Substitutions in a nanobody designed against a prophage maintenance system killer protein

The target was the prophage maintenance system killer protein from Pseudomonadota, possibly a single domain of it.

Target sequence: MIDDELVALIHQTVLADEAGLKGRADMARLDGALSRIANWRQYENLEDIYEIAALYAQAIAKAHAFPDGNKRTALLTMLTYLDLQGISIAADQGLDDLIVSLAAGETDFKQLAETLRRLDKE

Starting nanobody, numbered sequentially along the chain: QVKLEESGGGLVQAGGSLRLSCAASGRTISNGLMGWFRQTPGKERELVAAIGGIIGTTHYADSVKGRFTISRDNAKSTVYLQMNSLKPEDTAVYYCAALDASDARIYWGPGTQVTVSS

Structure prediction before any mutation:
């Protein structure tokens, strides 16, 4: 599991500012979003690792927990989860455009999960 | 490309100490997040400690707070984990990890076994 404090450290890495923006994060929003993923895994028997990865991206991108860098943090956290599962997908596969669409509500996490599954097989 | 190599693992009695080292080589991770994860058979890797690359902000899992200390020597491209007051529950393979934000990828070392006997 990836917790809210690890996500905040990923965010600091994205902005190259370990001291500046961490104290401005809305950790309650972040913890709430991440807790919903844990609940889905337990009570809805969500086991699809690509769907779980995409849920991390959706939760972080929509939580608006950071003043800046939410979408890139969402991308890196998603890819971090997949790496923990033994799956490496390169960031330069157009995934940041998909994260933008996901945050805007134009796509959902299942559409992102299908893209991740396809990229893993290629 | 980043290559990570851990060292310092081994067998130690409960209450003892070990110091793990992780040397990074290859492409420089200019502001990379580095850390230690551990894994027991049949479980997901879990975070132990992480350290930021610029200021060195640290984060620890609750289970190791007060016992483990992460530190970084940027001149040597090396991250350390000082593990004190070891418990049998700390027995695991310890993996060094580095996040490269520029290519959105985690790099892993091959892991080093830590075994704490009671």
């Amino acid at each position: 599991m990836i917790d809210d404090e690890l996500v905040a450290l990923i965010h600091q890495t994205v902005l190259a500012d370990e001291a500046g923006l961490k104290g401005r994060a809305d950790m309650a929003r972040l913890d709430g979003a991440l807790s919903r993923i844990a609940n889905w895994r337990q009570y809805e028997n969500l086991e699809d690792i690509y769907e779980i990865a995409a849920l991390y991206a959706q939760a972080i991108a929509k939580a608006h927990a950071f003043p800046d860098g939410n979408k890139r943090t969402a991308l890196l956290t998603m890819l971090t989860y997949l790496d923990l599962q033994g799956i490496s997908i390169a960031a330069d596969q157009g995934l940041d455009d998909l994260i933008v669409s996901l945050a805007a509500g134009e796509t959902d996490f299942k559409q992102l999960a299908e893209t991740l599954r396809r990229l893993d097989k290629e | 490309q980043v290559k990570l190599e851990e060292s310092g693992g081994g067998l130690v009695q409960a209450g003892g100490s070990l110091r793990l080292s992780c040397a990074a080589s290859g492409r420089t991770i200019s502001n990379g997040l580095m850390g230690w994860f551990r894994q027991t058979p049949g479980k997901e890797r879990e975070l132990v400690a992480a350290i930021g690359g610029i200021i060195g902000t640290t984060h620890y899992a609750d289970s190791v707070k007060g016992r483990f200390t992460i530190s970084r020597d940027n001149a040597k491209s090396t991250v350390y984990l000082q593990m004190n007051s070891l418990k049998p529950e700390d027995t695991a393979v310890y993996y060094c990890a580095a996040l490269d934000a520029s290519d959105a990828r985690i790099y892993w070392g091959p892991g080093t076994q830590v075994t704490v006997s009671s």

All structures and binding effects described here were predicted by computation, and none was measured.

Round 1. The starting design received I55D in CDR2 and I106V in CDR3, and the result was a better predicted binder. I55 had only grazed target E18, whereas D55 formed a hydrogen bond with target Q12. V106, though smaller than isoleucine, still rested against target T80 and D83. The new hydrogen bond was a plausible source of the gain, but neither substitution was tested alone. This design became the template.

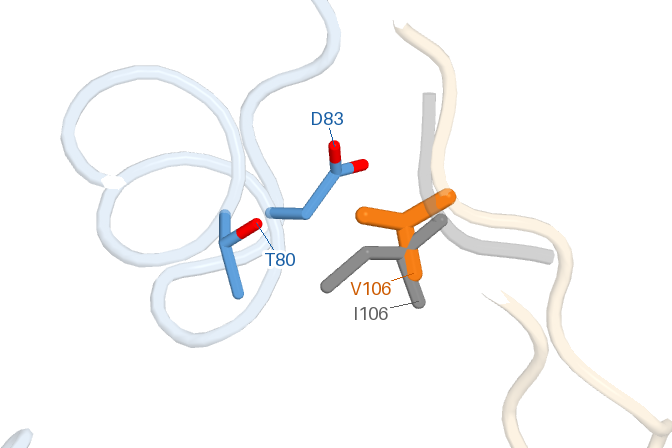
I106V beside target T80 and D83, with the old side chain in gray, the new one in orange and target residues in blue. Here and below, any dashes link polar atoms that lie close in one sampled model; a bond that most other predictions lack is treated as absent in the text.

Round 2. With A104F in CDR3, the nanobody was predicted to bind more tightly. Alanine had scarcely reached target L76, L79 and A91, but the phenyl ring lay against R72, L75, L76 and A91. Nearby, binder A101 gained contact with target V14 and lost its backbone hydrogen bond to R72. Covering this largely nonpolar patch apparently outweighed the lost bond, and F104 joined the template.

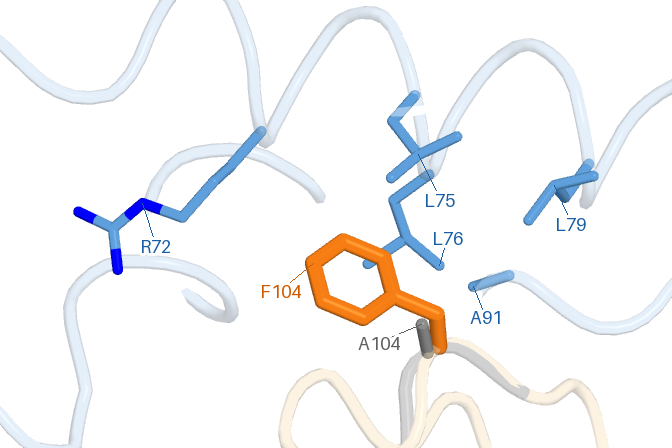
A104F with target R72, L75, L76, L79 and A91.

Round 3. L33R in CDR1 had a large negative predicted effect. Leucine had sat against L9 and I10 on a target helix, and with arginine the complex could no longer be modelled reliably. A long, charged side chain was probably hard to accommodate on that hydrophobic surface. The template kept L33.

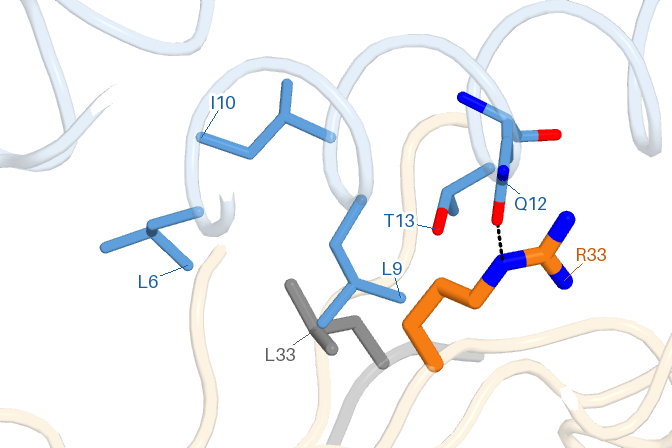
L33R near target L6, L9, I10, Q12 and T13.

Round 4. T57D in CDR2 left predicted binding about the same. Threonine's contact with target L9 gave way to a hydrogen bond between the aspartate and target Q12, and binder D55 gained a salt bridge to target K22. The polar gains may simply have offset the lost nonpolar contact. The substitution was not carried forward.

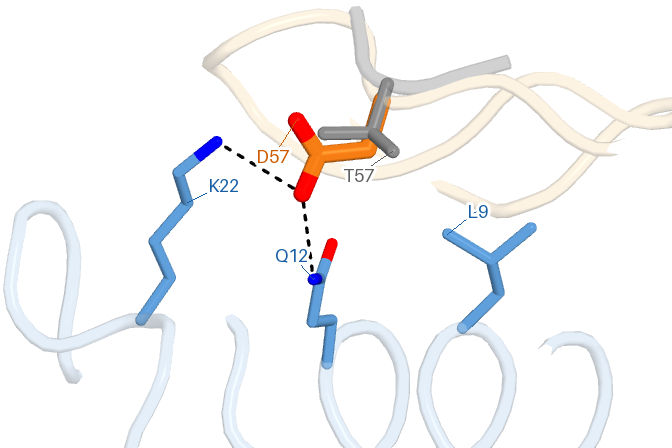
T57D with target L9, Q12 and K22.

Round 5. F104E in CDR3 gave a poorer predicted binder. Glutamate formed a salt bridge with target R72 and still touched L76, but gave up the ring's contacts with L75 and A91. Binder A101 regained its backbone hydrogen bond to R72 and traded target V14 for D17, while binder L99 reached target T13. Nonpolar coverage seemed to be worth more here than charge pairing, and F104 stayed.

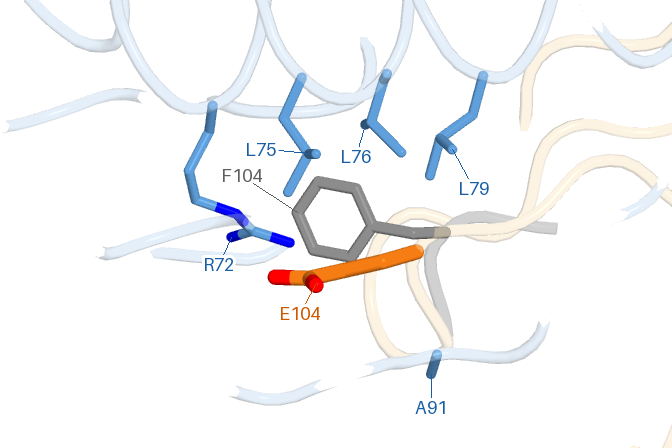
F104E with target R72, L75, L76, L79 and A91.

Round 6. The design carrying A50Y in CDR2 was inferior by the score. Alanine had made only marginal contact with target L6 and L9. Tyrosine pressed against both and formed a hydrogen bond to the L6 backbone, so the contacts did not explain the decline. Crowding by the large ring was one possibility. The template was unchanged.

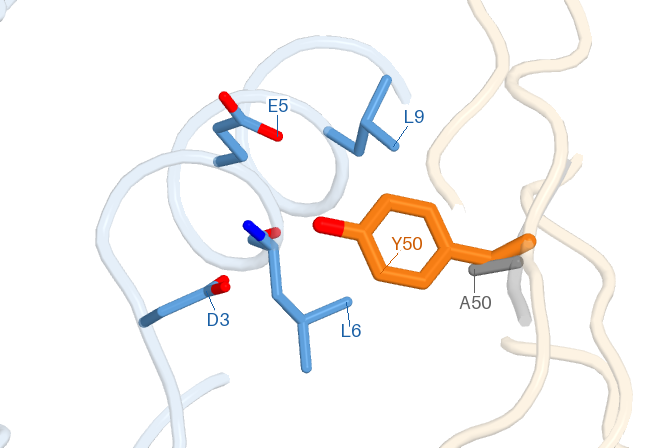
A50Y near target D3, E5, L6 and L9.

Round 7. L33A in CDR1 and G52Q in CDR2 produced a nanobody predicted to bind more weakly. A33 retained target L9 but lost I10. Where glycine had hardly met target L9 and Q12, glutamine contacted both and formed a hydrogen bond with T13. The binder's framework residues F37, E44 and R45 gained contacts, but its T57 left target L9 and its H59 lost hydrogen bonds to target D3 and E5. These scattered changes suggested a shifted binding position, which could not be assigned to either substitution. Both were dropped.

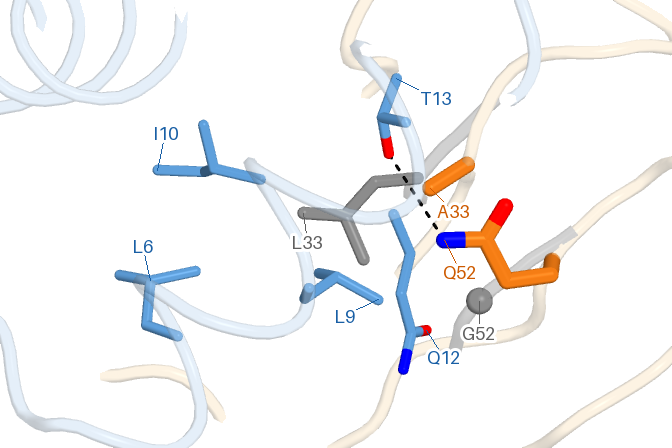
L33A and G52Q with target L6, L9, I10, Q12 and T13.

Round 8. For G32M in CDR1, the predicted effect was positive. Glycine had brushed target T13, and methionine made no persistent contact with the target at all. Binder L99 meanwhile moved from target L76 to T80. The contacts offered no clear explanation, although replacing a flexible glycine might have steadied the loop. M32 entered the template.

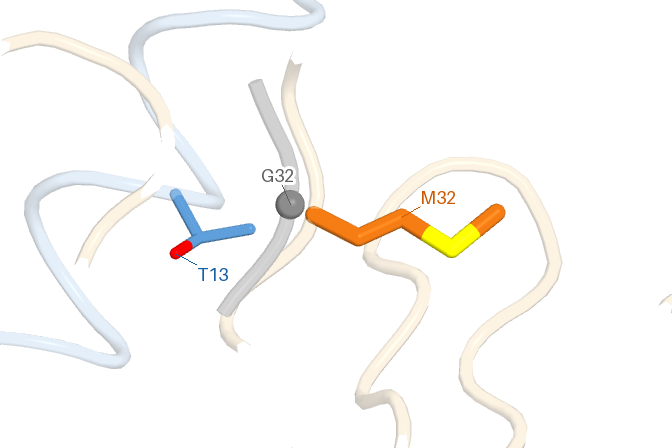
G32M near target T13.

Round 9. A101F in CDR3 made a far poorer predicted binder. The ring kept alanine's contacts with target T13 and V14 and added D17 and L76. Elsewhere, binder I54 lost target Q12, binder H59 shifted from target L6 to L9, and binder L99 shifted from target T80 to L76. Alanine may already have filled the available space, so that a bulkier residue disturbed the surrounding fit. A101 was retained.

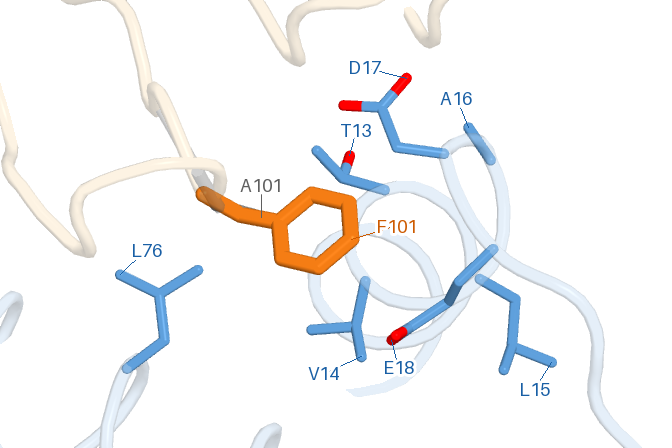
A101F with target T13, V14, A16, D17, E18 and L76.

Round 10. L99M, D100N and R105S were made together in CDR3, and the design was predicted to bind much more weakly. M99 kept target T80 but lost I10. N100 removed a negative charge that had lain close to target D17, yet made no lasting contact. Nor did S105, which replaced an arginine that had skimmed target L76. Binder I54 also lost target Q12, V106 lost target T80, and W108 lost its hydrogen bond to target D83. The interface appeared to have loosened, though no single substitution could be blamed. None was kept.

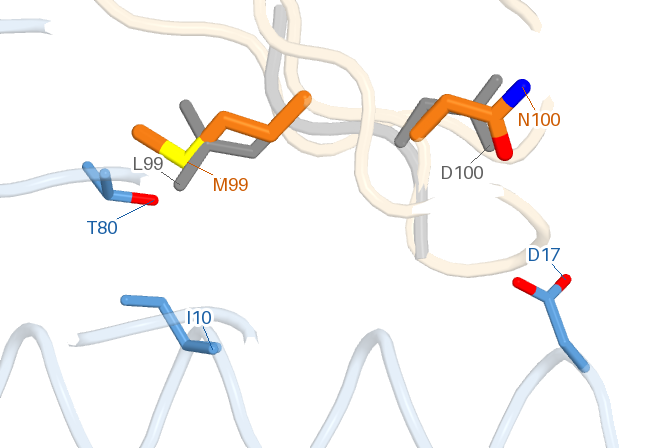
L99M and D100N with target I10, D17 and T80.

Round 11. D100R in CDR3 was inferior by the score. Reversing the charge near target D17 might have been expected to turn repulsion into attraction, but arginine found no stable partner on the target. Binder L99 moved from target T80 to L76. The contacts left the result unexplained; the aspartate may have helped shape its own loop. It remained in the template.

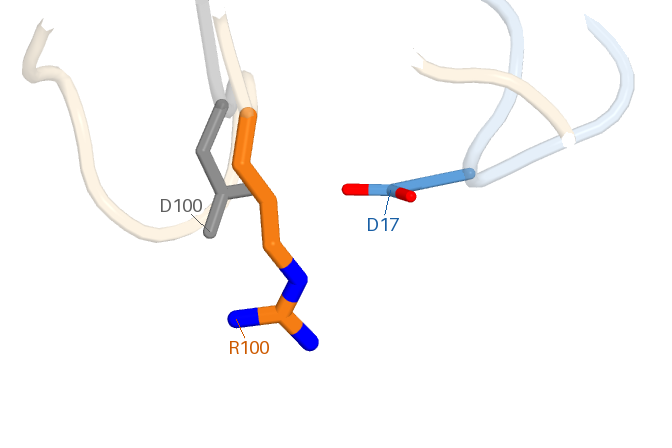
D100R near target D17.

Round 12. The combination of G52L in CDR2 with F104P and V106I in CDR3 had a strongly negative predicted effect. L52 reached target Q12 and T13, and I106 touched target T80 and D83 just as valine had. P104 kept target L76 and A91 but lost R72 and L75. In the binder's CDR2, I54 and D55 both lost their hold on target Q12, and T57 left target L9. Loss of the aromatic ring and crowding at position 52 were both plausible causes, but they could not be separated. The template stood.

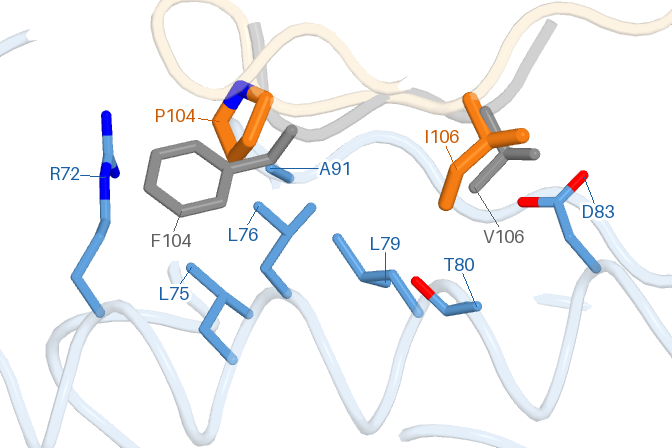
F104P and V106I with target R72, L75, L76, T80, D83 and A91.

Round 13. With D55S in CDR2, the predicted effect was neutral. Serine preserved the hydrogen bond to target Q12, although binder I54 lost contact with that residue. This suggested that a small hydrogen-bonding side chain sufficed and that the negative charge was dispensable. The template kept D55.

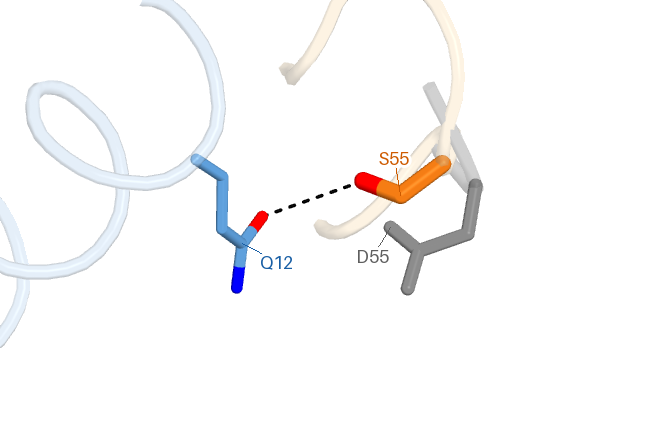
D55S beside target Q12.

Round 14. L33R in CDR1, together with F104L and R105Y in CDR3, yielded a far poorer predicted binder. In the template, L33 had contacted target L9, I10 and T13, F104 had covered the patch around target L75 and L76, and R105 had lain at its edge. The variant's binding position was too uncertain for new contacts to be assigned. L33R alone had done the same in round 3, so little could be inferred about the other two substitutions. All were discarded.

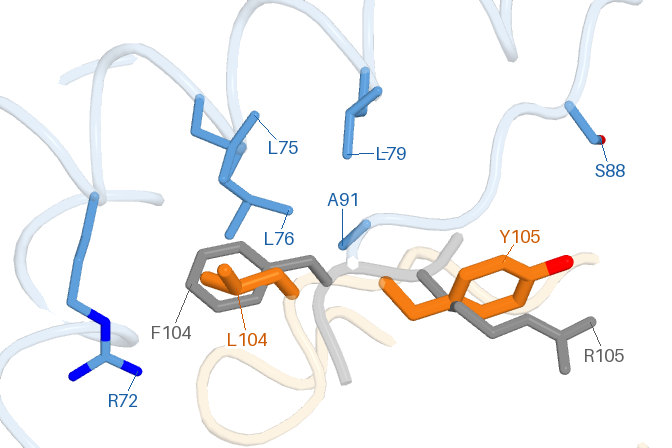
F104L and R105Y near target R72, L75, L76, L79, S88 and A91.

Round 15. The design with F104Y in CDR3 was about equal to the template by the score. Tyrosine maintained contact with target L75, L76 and A91 but not R72, and binder L99 moved from target T80 to L76. Either aromatic ring seemed able to cover the patch, with no evident benefit from the hydroxyl group. F104 was retained.

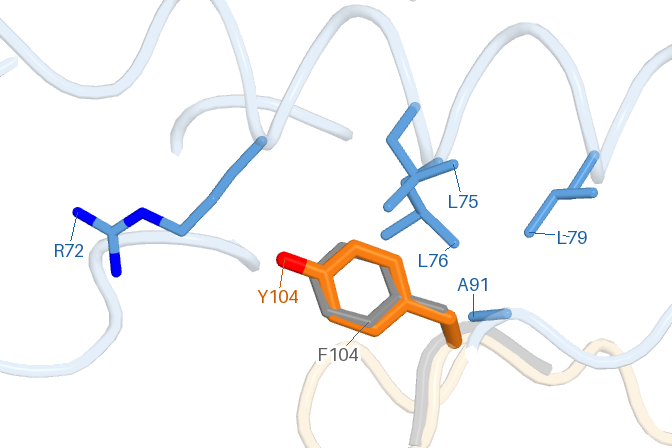
F104Y with target R72, L75, L76, L79 and A91.

Round 16. T28S in CDR1, G52A in CDR2 and L99I in CDR3 gave a nanobody predicted to bind more tightly. Residue 28 had no consistent target contact before or after, and A52, like glycine, only grazed target L9 and Q12. I99 lay against target L76, whereas leucine had contacted I10 and T80. The contacts did not reveal which substitution helped, or why. All three were carried forward.

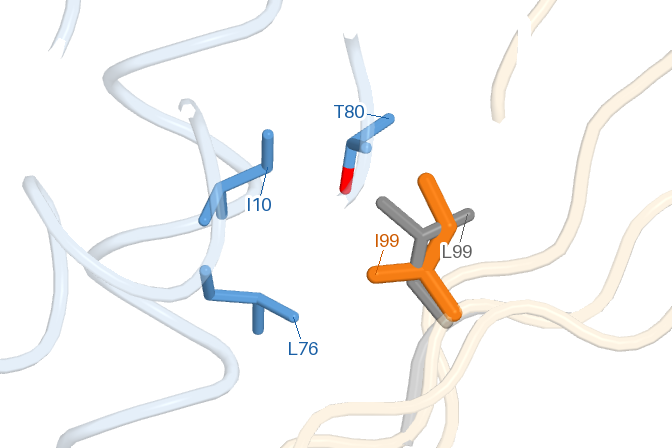
L99I with target I10, L76 and T80.

The round 16 design was the best overall. It carried T28S, G32M, G52A, I55D, L99I, A104F and I106V, was a far better predicted binder than the starting nanobody, and had a confidently modelled interface.

Final sequence: QVKLEESGGGLVQAGGSLRLSCAASGRSISNMLMGWFRQTPGKERELVAAIAGIDGTTHYADSVKGRFTISRDNAKSTVYLQMNSLKPEDTAVYYCAAIDASDFRVYWGPGTQVTVSS

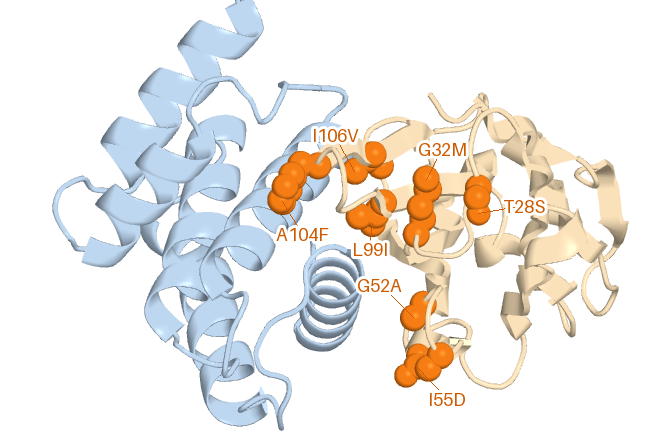
The final complex, with the target in pale blue, the binder in pale orange and side chains that differ from the start as orange spheres.

The predictions favored a binder that covered the target's helices with nonpolar side chains of suitable size. The clearest preference was for an aromatic ring, phenylalanine or tyrosine, at binder position 104, against target L75, L76 and A91. Leucine at binder position 33 suited target L9, I10 and T13, and alanine at 101 suited target T13 and V14. In the final model, binder I99 and V106 extended the coverage over target L76, T80 and D83, while framework F37, L47 and W108 met target L6 and L84. Polar contacts completed the interface: aspartate or serine at binder position 55 bonded to target Q12, binder H59 to target D3 and E5, binder E44 to target M1 and Q85, and binder W108 to target D83. Methionine at binder position 32 was favored without steady target contact.

The predictions argued against arginine at binder positions 33 and 100, glutamate at 104, and large rings at 50 and 101. Large side chains at 52 also appeared only in poorer predicted binders, though never as the sole substitution. Extra contacts, even a salt bridge, did not by themselves improve predicted binding.